# An antibody Fv against ribosomal RNA small subunit methyltransferase B

The target, from Enterobacterales: MKNNYNLRSIAAQTIGQVLDQGQSLSTLLPALNNKISDKDRALLQELCFGTLRVLPQLEWCIQQLMAKPMVGKQRTLHYLLMVGMYQLLYTRIPAHAAWRKRSMARWR

The starting Fv: VH: EVKLVESGGGLVKPGGSLKLSCTASGITINLFRMSWVRQIPEKRLEWVASISLSGSISYPDSVKGRFTISRDNVRNILYLQMSSLRSEDTALYYCARARSLNYWGQGTLVTVSS VL: DIVMTQAAFSNPVTLGTSASISCRSTKSLLEGKDLTNLYWYLQKPGQSPQLLIYQASNRFSGVPDRFSSSGSGTDFTLRISRVEAEDVGVYYCAQNLNNTRTFGGGTKLEIK

Folding the sequences together gives this model.
Amino acid sequence: MKNNYNLRSIAAQTIGQVLDQGQSLSTLLPALNNKISDKDRALLQELCFGTLRVLPQLEWCIQQLMAKPMVGKQRTLHYLLMVGMYQLLYTRIPAHAAWRKRSMARWR
Amino acid sequence: EVKLVESGGGLVKPGGSLKLSCTASGITINLFRMSWVRQIPEKRLEWVASISLSGSISYPDSVKGRFTISRDNVRNILYLQMSSLRSEDTALYYCARARSLNYWGQGTLVTVSS
Amino acid sequence: DIVMTQAAFSNPVTLGTSASISCRSTKSLLEGKDLTNLYWYLQKPGQSPQLLIYQASNRFSGVPDRFSSSGSGTDFTLRISRVEAEDVGVYYCAQNLNNTRTFGGGTKLEIK
Repeated sequence: MKNNYNLRSIAAQTIGQVLDQGQSLSTLLPALNNKISDKDRALLQELCFGTLRVLPQLEWCIQQLMAKPMVGKQRTLHYLLMVGMYQLLYTRIPAHAAWRKRSMARWR
Repeated sequence: EVKLVESGGGLVKPGGSLKLSCTASGITINLFRMSWVRQIPEKRLEWVASISLSGSISYPDSVKGRFTISRDNVRNILYLQMSSLRSEDTALYYCARARSLNYWGQGTLVTVSS
Repeated sequence: DIVMTQAAFSNPVTLGTSASISCRSTKSLLEGKDLTNLYWYLQKPGQSPQLLIYQASNRFSGVPDRFSSSGSGTDFTLRISRVEAEDVGVYYCAQNLNNTRTFGGGTKLEIK
């Protein structure tokens, strides 16, 4: 029914193009507009811009998670984790907002 | 306790080569974009190389073709191979972590002089 | 290439008062509604640069709240309230639009 799982994959690919290839969201997102519904465009923009707005916090979180495991990691999984963590930690769900404040206070 | 330590700097004649190293501890370097930034004594900062998480590489035109960034993920070391050095390359060379350059080493000095 | 321009010196300030440091870019650093690709660094005497502000307005971890940054598009200001002796150093702005990074020439903060 929903493209949410697919939309997160598109967001992860887009973030990867920014972080790996140095492209800008201002170039990448308009190129996707004809392929994405109006409602999905807004969510895609929120996921991409939001992830980049809090990138240092997400990098810190991934460093904590990856300090132990190093087996089977893929580039796509890394960016999917970033987008997923952005959604979980920074969306407008009040319980997650309170958790985010406590958990991110010491990021570096 | 992120720690970045550069080494390999020194005096070299124009046209020569040097390989710089940045040894990292407290982080895993392939989880971040890593960069080399140089500082001409008492002057501006200039970005000279970056390598992304996936290994994608970028350089400014001023060093493209002469400098090569690489990394050893097992030893957690970032490298900068410099060749065809010019007097204009004389600078203190820093490695720096992440897209935001949020941690810097203390730098290693490269002097290119005839 | 995007050129970042700063004055080489700030106006000298008295300890405990405010300082402002300006930075201008030749192109807008804003993407979308509120993502601005502007960074501020401090290099204290004898030290490496340190990140102060990322994405135009966000303080990096451990940076005191007396540091703030504002601006939009092409014109940016770093403001330091209640200047302390440890704030002496050179302040650099930098951009990271399109994965090419350029730095301003640096502005030295001077105390009267």

Numbering is sequential along each chain. Residues marked HC (heavy chain) or LC (light chain) are the binder's, and the others are the target's.

The site was largely helical. HC initially met L19, D20 and the stretch from L55 to H78, while LC covered G22 to S26, F49 to Q57, and W107, with both chains reaching R108. Each step was compared with the parent, the best design up to then. All structures and binding outcomes were computed, and none was measured.

## The heavy-chain loops and CDR-L1

Step 1, G to H at HC position 26, left the predicted interface about as strong. The hydrogen bond to Q63 came from the backbone, so histidine kept it. HC Y103 lost contact with R108 at no evident cost, and the parent stayed.

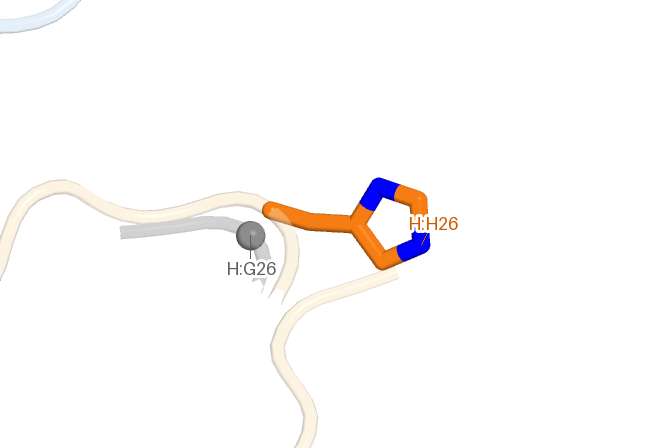
HC G26H, with no target residue near enough to draw; close-ups show old side chains in gray, new ones in orange and target residues in blue. These views use one predicted model apiece and draw its polar contacts as dashes; the discussion ignores those that don't recur across predictions.

With L to S at HC position 31, step 2 was predicted to bind worse. Leucine had rested against M66, and the serine variant could not be placed reliably. Serine may have given up that hydrophobic contact without offering anything in return.

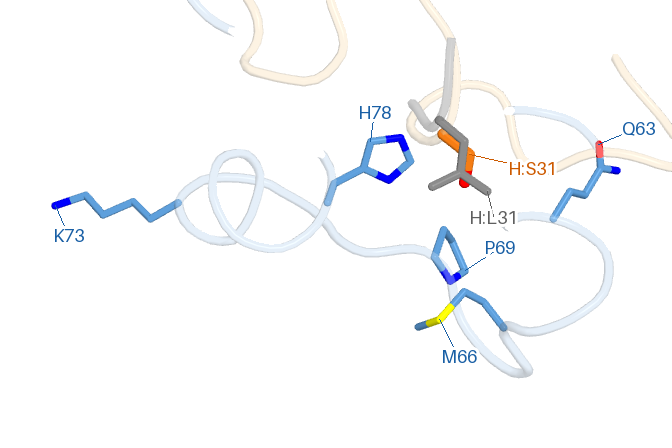
HC L31S with target Q63, M66, P69, K73 and H78.

Step 3 combined S to L at HC position 52 with A to N at HC position 98, for a large predicted loss of affinity. The serine had hydrogen-bonded to D20, which a leucine side chain cannot do, and the alanine had only grazed E59. No dependable pose emerged, and either substitution could have been responsible.

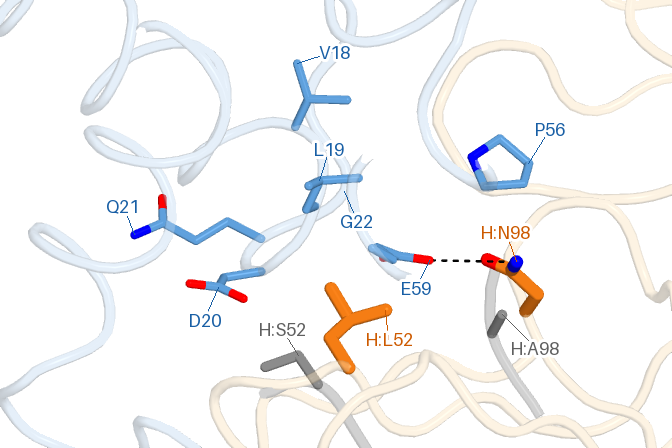
HC S52L and A98N with target V18 to G22, P56 and E59.

Step 4, L to E at LC position 35 plus N to Y at LC position 98, computed as strongly negative for binding. The leucine had lain against F49, L52 and R53, while the asparagine merely brushed G22 and S24. Burying a carboxylate beside F49 and L52 would be costly, but the pose was uncertain and the tyrosine may have contributed.

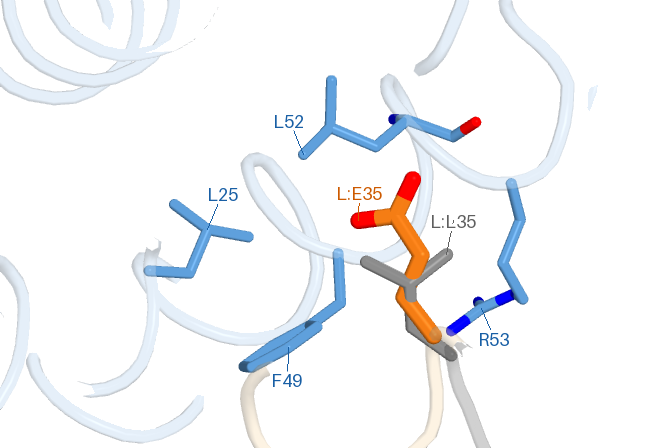
LC L35E laid onto the parent's pose, with target L25, F49, L52 and R53.

In step 5, S to D at HC position 54 and Y to R at HC position 103 badly compromised the predicted affinity. The serine had hydrogen-bonded to D20 and touched R75, and the tyrosine had leaned on R108. The model found no convincing placement. Both substitutions could have brought like charges together.

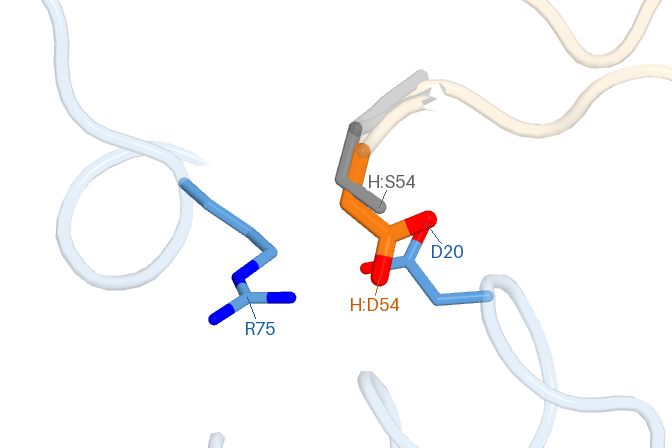
HC S54D laid onto the parent's pose, with target D20 and R75.

After step 6, S to G at HC position 56, the binder was expected to bind much as before. Both residues only skimmed D20, so the hydroxyl seemed dispensable. HC Y103 again left R108, and the starting design remained the parent.

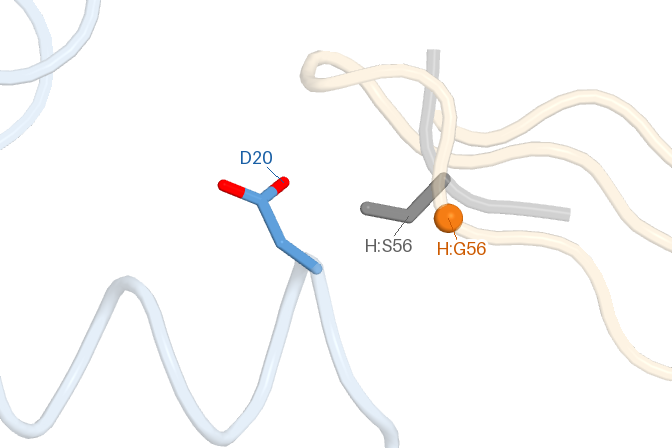
HC S56G with target D20.

## The surface around D20 and R75

Step 7 paired L to Y at HC position 53 with N to H at HC position 102, and the modelled interface became stronger. Leucine had touched only H78, whereas tyrosine also lay against M70 and R75 and hydrogen-bonded to the M70 backbone. HC position 102 stayed marginal to E59. Elsewhere, LC N58 gained a hydrogen bond to the R53 backbone, while HC S54 and LC Q55 each lost a hydrogen bond. The contacts pointed to the tyrosine, though the substitutions were not separated. Both were carried forward.

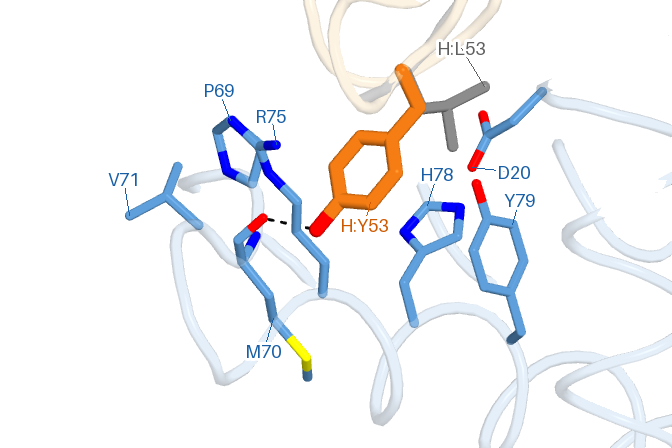
HC L53Y with target D20, P69, M70, V71, R75, H78 and Y79.

With L to G at HC position 31, step 8 was predicted to bind better and became the parent. Leucine had by then been touching Q63 and P69. With glycine the pose shifted, and its backbone hydrogen-bonded to R75. HC N30 moved from P69 to V71, and HC Y53 traded its M70 bond for contact with V71. Since serine had fared worse on the earlier parent, glycine's backbone freedom may have mattered more than smallness alone.

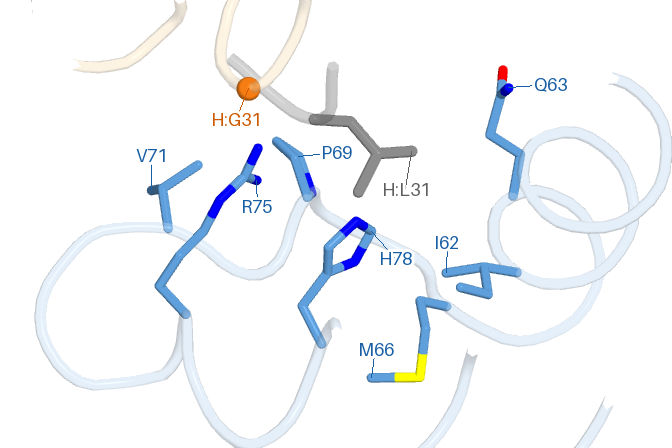
HC L31G with target I62, Q63, M66, P69, V71, R75 and H78.

Step 9 tried S to D at HC position 54 alone, for a large predicted drop in affinity. Aspartate sat against D20 and Q21 but lost serine's hydrogen bond to the D20 backbone, and HC S56 left Q21. Repulsion from D20 would fit both this result and step 5.

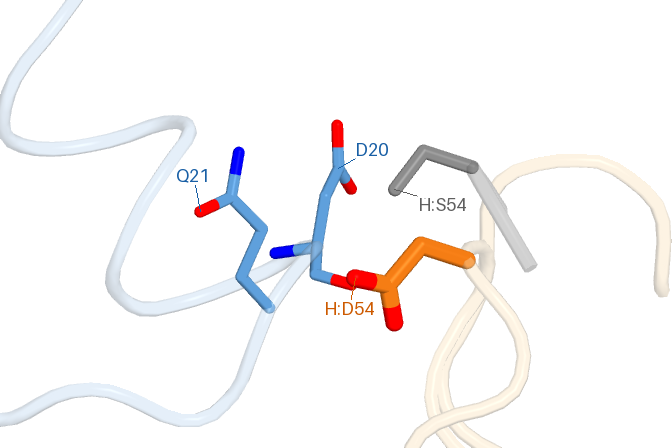
HC S54D with target D20 and Q21.

## Around P56, V71 and Q63

Step 10, Y to W at LC position 54, computed as strongly unfavorable. This framework tyrosine had lain against V54 and P56, and the tryptophan variant had no trustworthy pose. The larger indole may not have fitted.

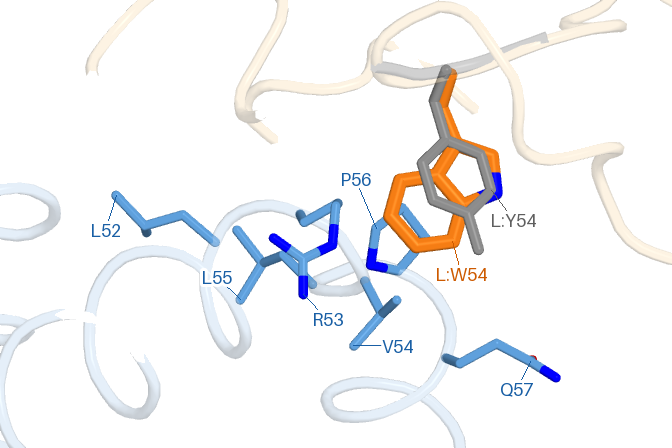
LC Y54W laid onto the parent's pose, with target L52 to Q57.

In step 11, Y to F at HC position 53 reduced the predicted affinity. The ring stayed against V71 and R75, but the contact with D20 and the hydrogen bond to the G72 backbone disappeared. Since only the hydroxyl was removed, it apparently helped anchor the ring.

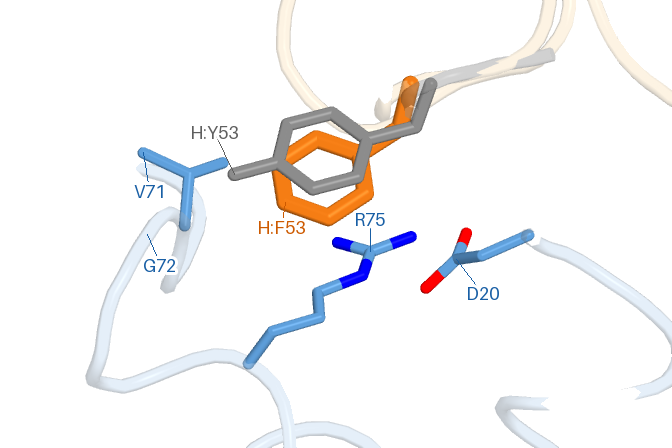
HC Y53F with target D20, V71, G72 and R75.

After step 12, R to L at HC position 97, the binder was expected to bind far more loosely. Arginine had hydrogen-bonded to Q63, whereas leucine made no lasting contact. The pose shifted, and although HC T28 picked up Q63, HC G31 lost R75 and HC N30 slid back to P69. The arginine may have helped hold the arrangement reached in step 8.

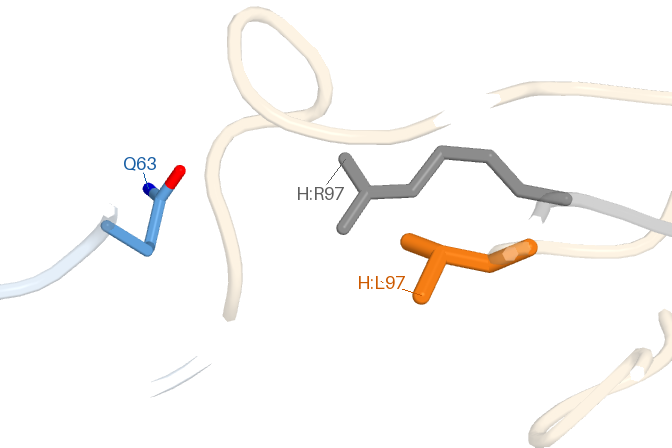
HC R97L with target Q63.

## The light-chain face

Step 13, Y to N at LC position 54, weakened the modelled interface. Asparagine kept P56 and hydrogen-bonded to the R53 backbone, but gave up V54, and HC R99 lost L19. Taken with the tryptophan result, this suggested a space suited to a ring of tyrosine's size.

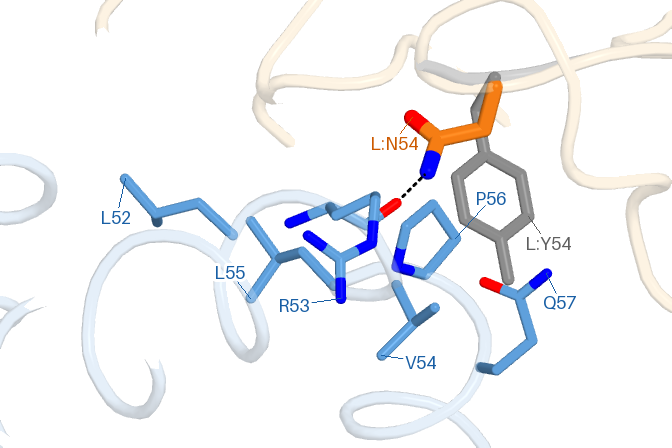
LC Y54N with target L52 to Q57, the old binder laid onto the new pose.

With E to D at LC position 31, step 14 was predicted to bind far worse. In this parent, glutamate only brushed S24, L25, S26 and F49, and aspartate brushed just the last two. Shorter reach may have mattered, but such faint contacts did not explain so large a loss.

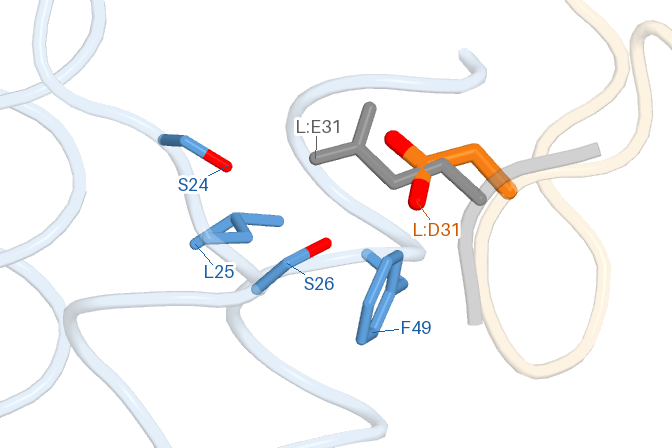
LC E31D with target S24, L25, S26 and F49.

Step 15, N to W at LC position 37, brought a predicted gain in affinity and was carried forward. Asparagine had made no persistent contact, while tryptophan reached L52, plausibly extending the hydrophobic patch beside LC L35. LC E31 also settled against S26 and hydrogen-bonded to its backbone, although HC R99 lost L19 and L55.

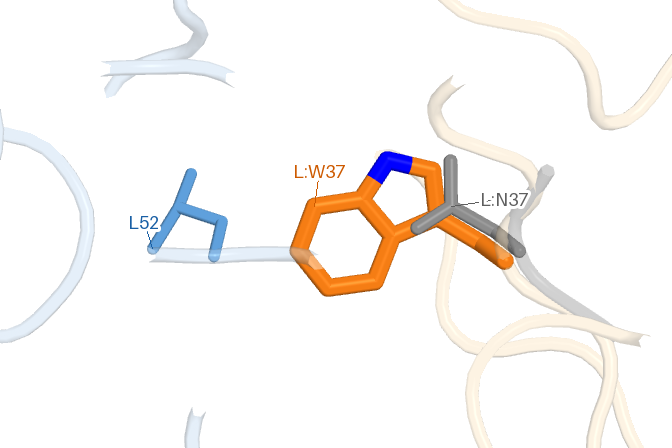
LC N37W with target L52.

Step 16, F to N at LC position 60, computed as strongly negative for binding. Phenylalanine had spanned P56 and W107, whereas the small, polar asparagine only grazed W107. New contacts from LC D34 to R53 and LC Y54 to Q57 evidently did not compensate.

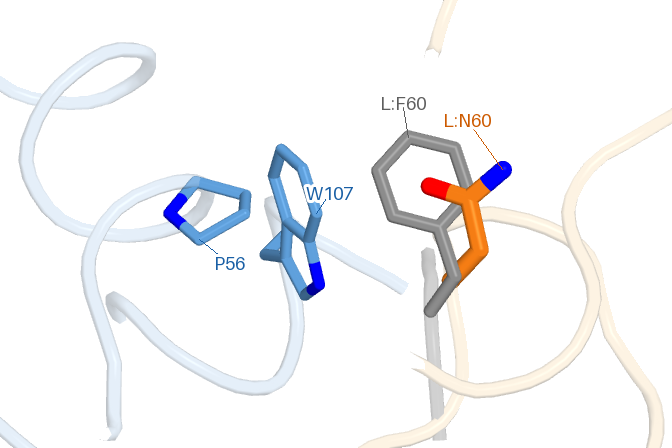
LC F60N with target P56 and W107.

In step 17, F to M at LC position 60 with N to G at LC position 98 lowered the predicted affinity. Methionine held W107 but not P56, and glycine lost a faint contact with S24. LC Y54 again gained Q57. The milder loss than in step 16 would fit partial hydrophobic cover, though the glycine's share was unknown.

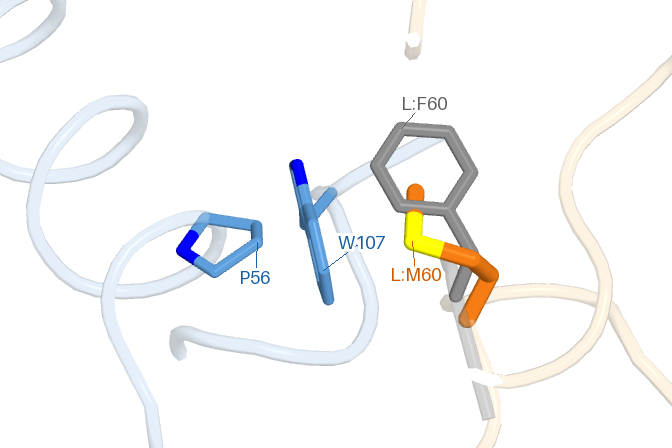
LC F60M with target P56 and W107.

## The resulting interface

The best design came from step 15, carrying HC L31G, L53Y and N102H together with LC N37W. It was predicted to bind far better than the start, with a confidently modelled interface.

Its sequence: VH: EVKLVESGGGLVKPGGSLKLSCTASGITINGFRMSWVRQIPEKRLEWVASISYSGSISYPDSVKGRFTISRDNVRNILYLQMSSLRSEDTALYYCARARSLHYWGQGTLVTVSS VL: DIVMTQAAFSNPVTLGTSASISCRSTKSLLEGKDLTWLYWYLQKPGQSPQLLIYQASNRFSGVPDRFSSSGSGTDFTLRISRVEAEDVGVYYCAQNLNNTRTFGGGTKLEIK

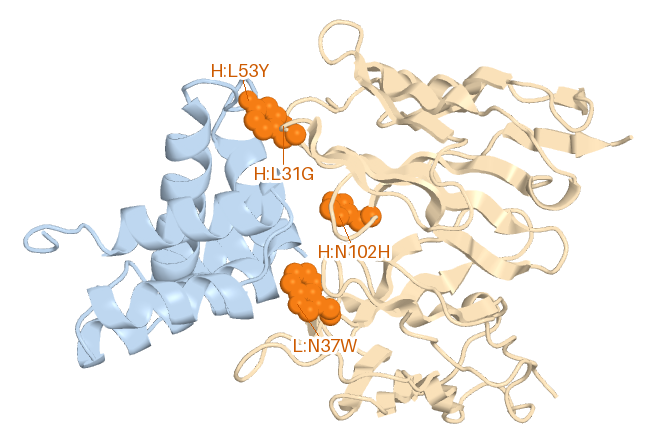
The final complex, with the target in pale blue, the binder in pale orange and side chains that differ from the start as orange spheres.

## What this target wants

On the heavy chain, the predictions favored glycine at HC 31, with its backbone bonded to R75, and tyrosine at HC 53, with its ring against V71 and R75 and its hydroxyl toward G72. Small hydroxyl side chains at HC 52 and 54 suited D20, and arginine was preferred to leucine at HC 97.

On the light chain, they favored hydrophobic cover: tryptophan at LC 37 against L52, tyrosine at LC 54 against V54 and P56, and phenylalanine at LC 60 across P56 and W107. Leucine at LC 35 lay against F49 and L52, though it was never varied alone. Glutamate at LC 31 bonded to L25 and S26, and the untested LC D34 kept its salt bridge with R53.

The predictions argued against an acid at HC 54 beside D20, serine at HC 31, removing the HC 53 hydroxyl, shortening LC E31, resizing LC Y54 or giving up the ring at LC 60. The substitutions tried at HC 26 and 56 made little computed difference.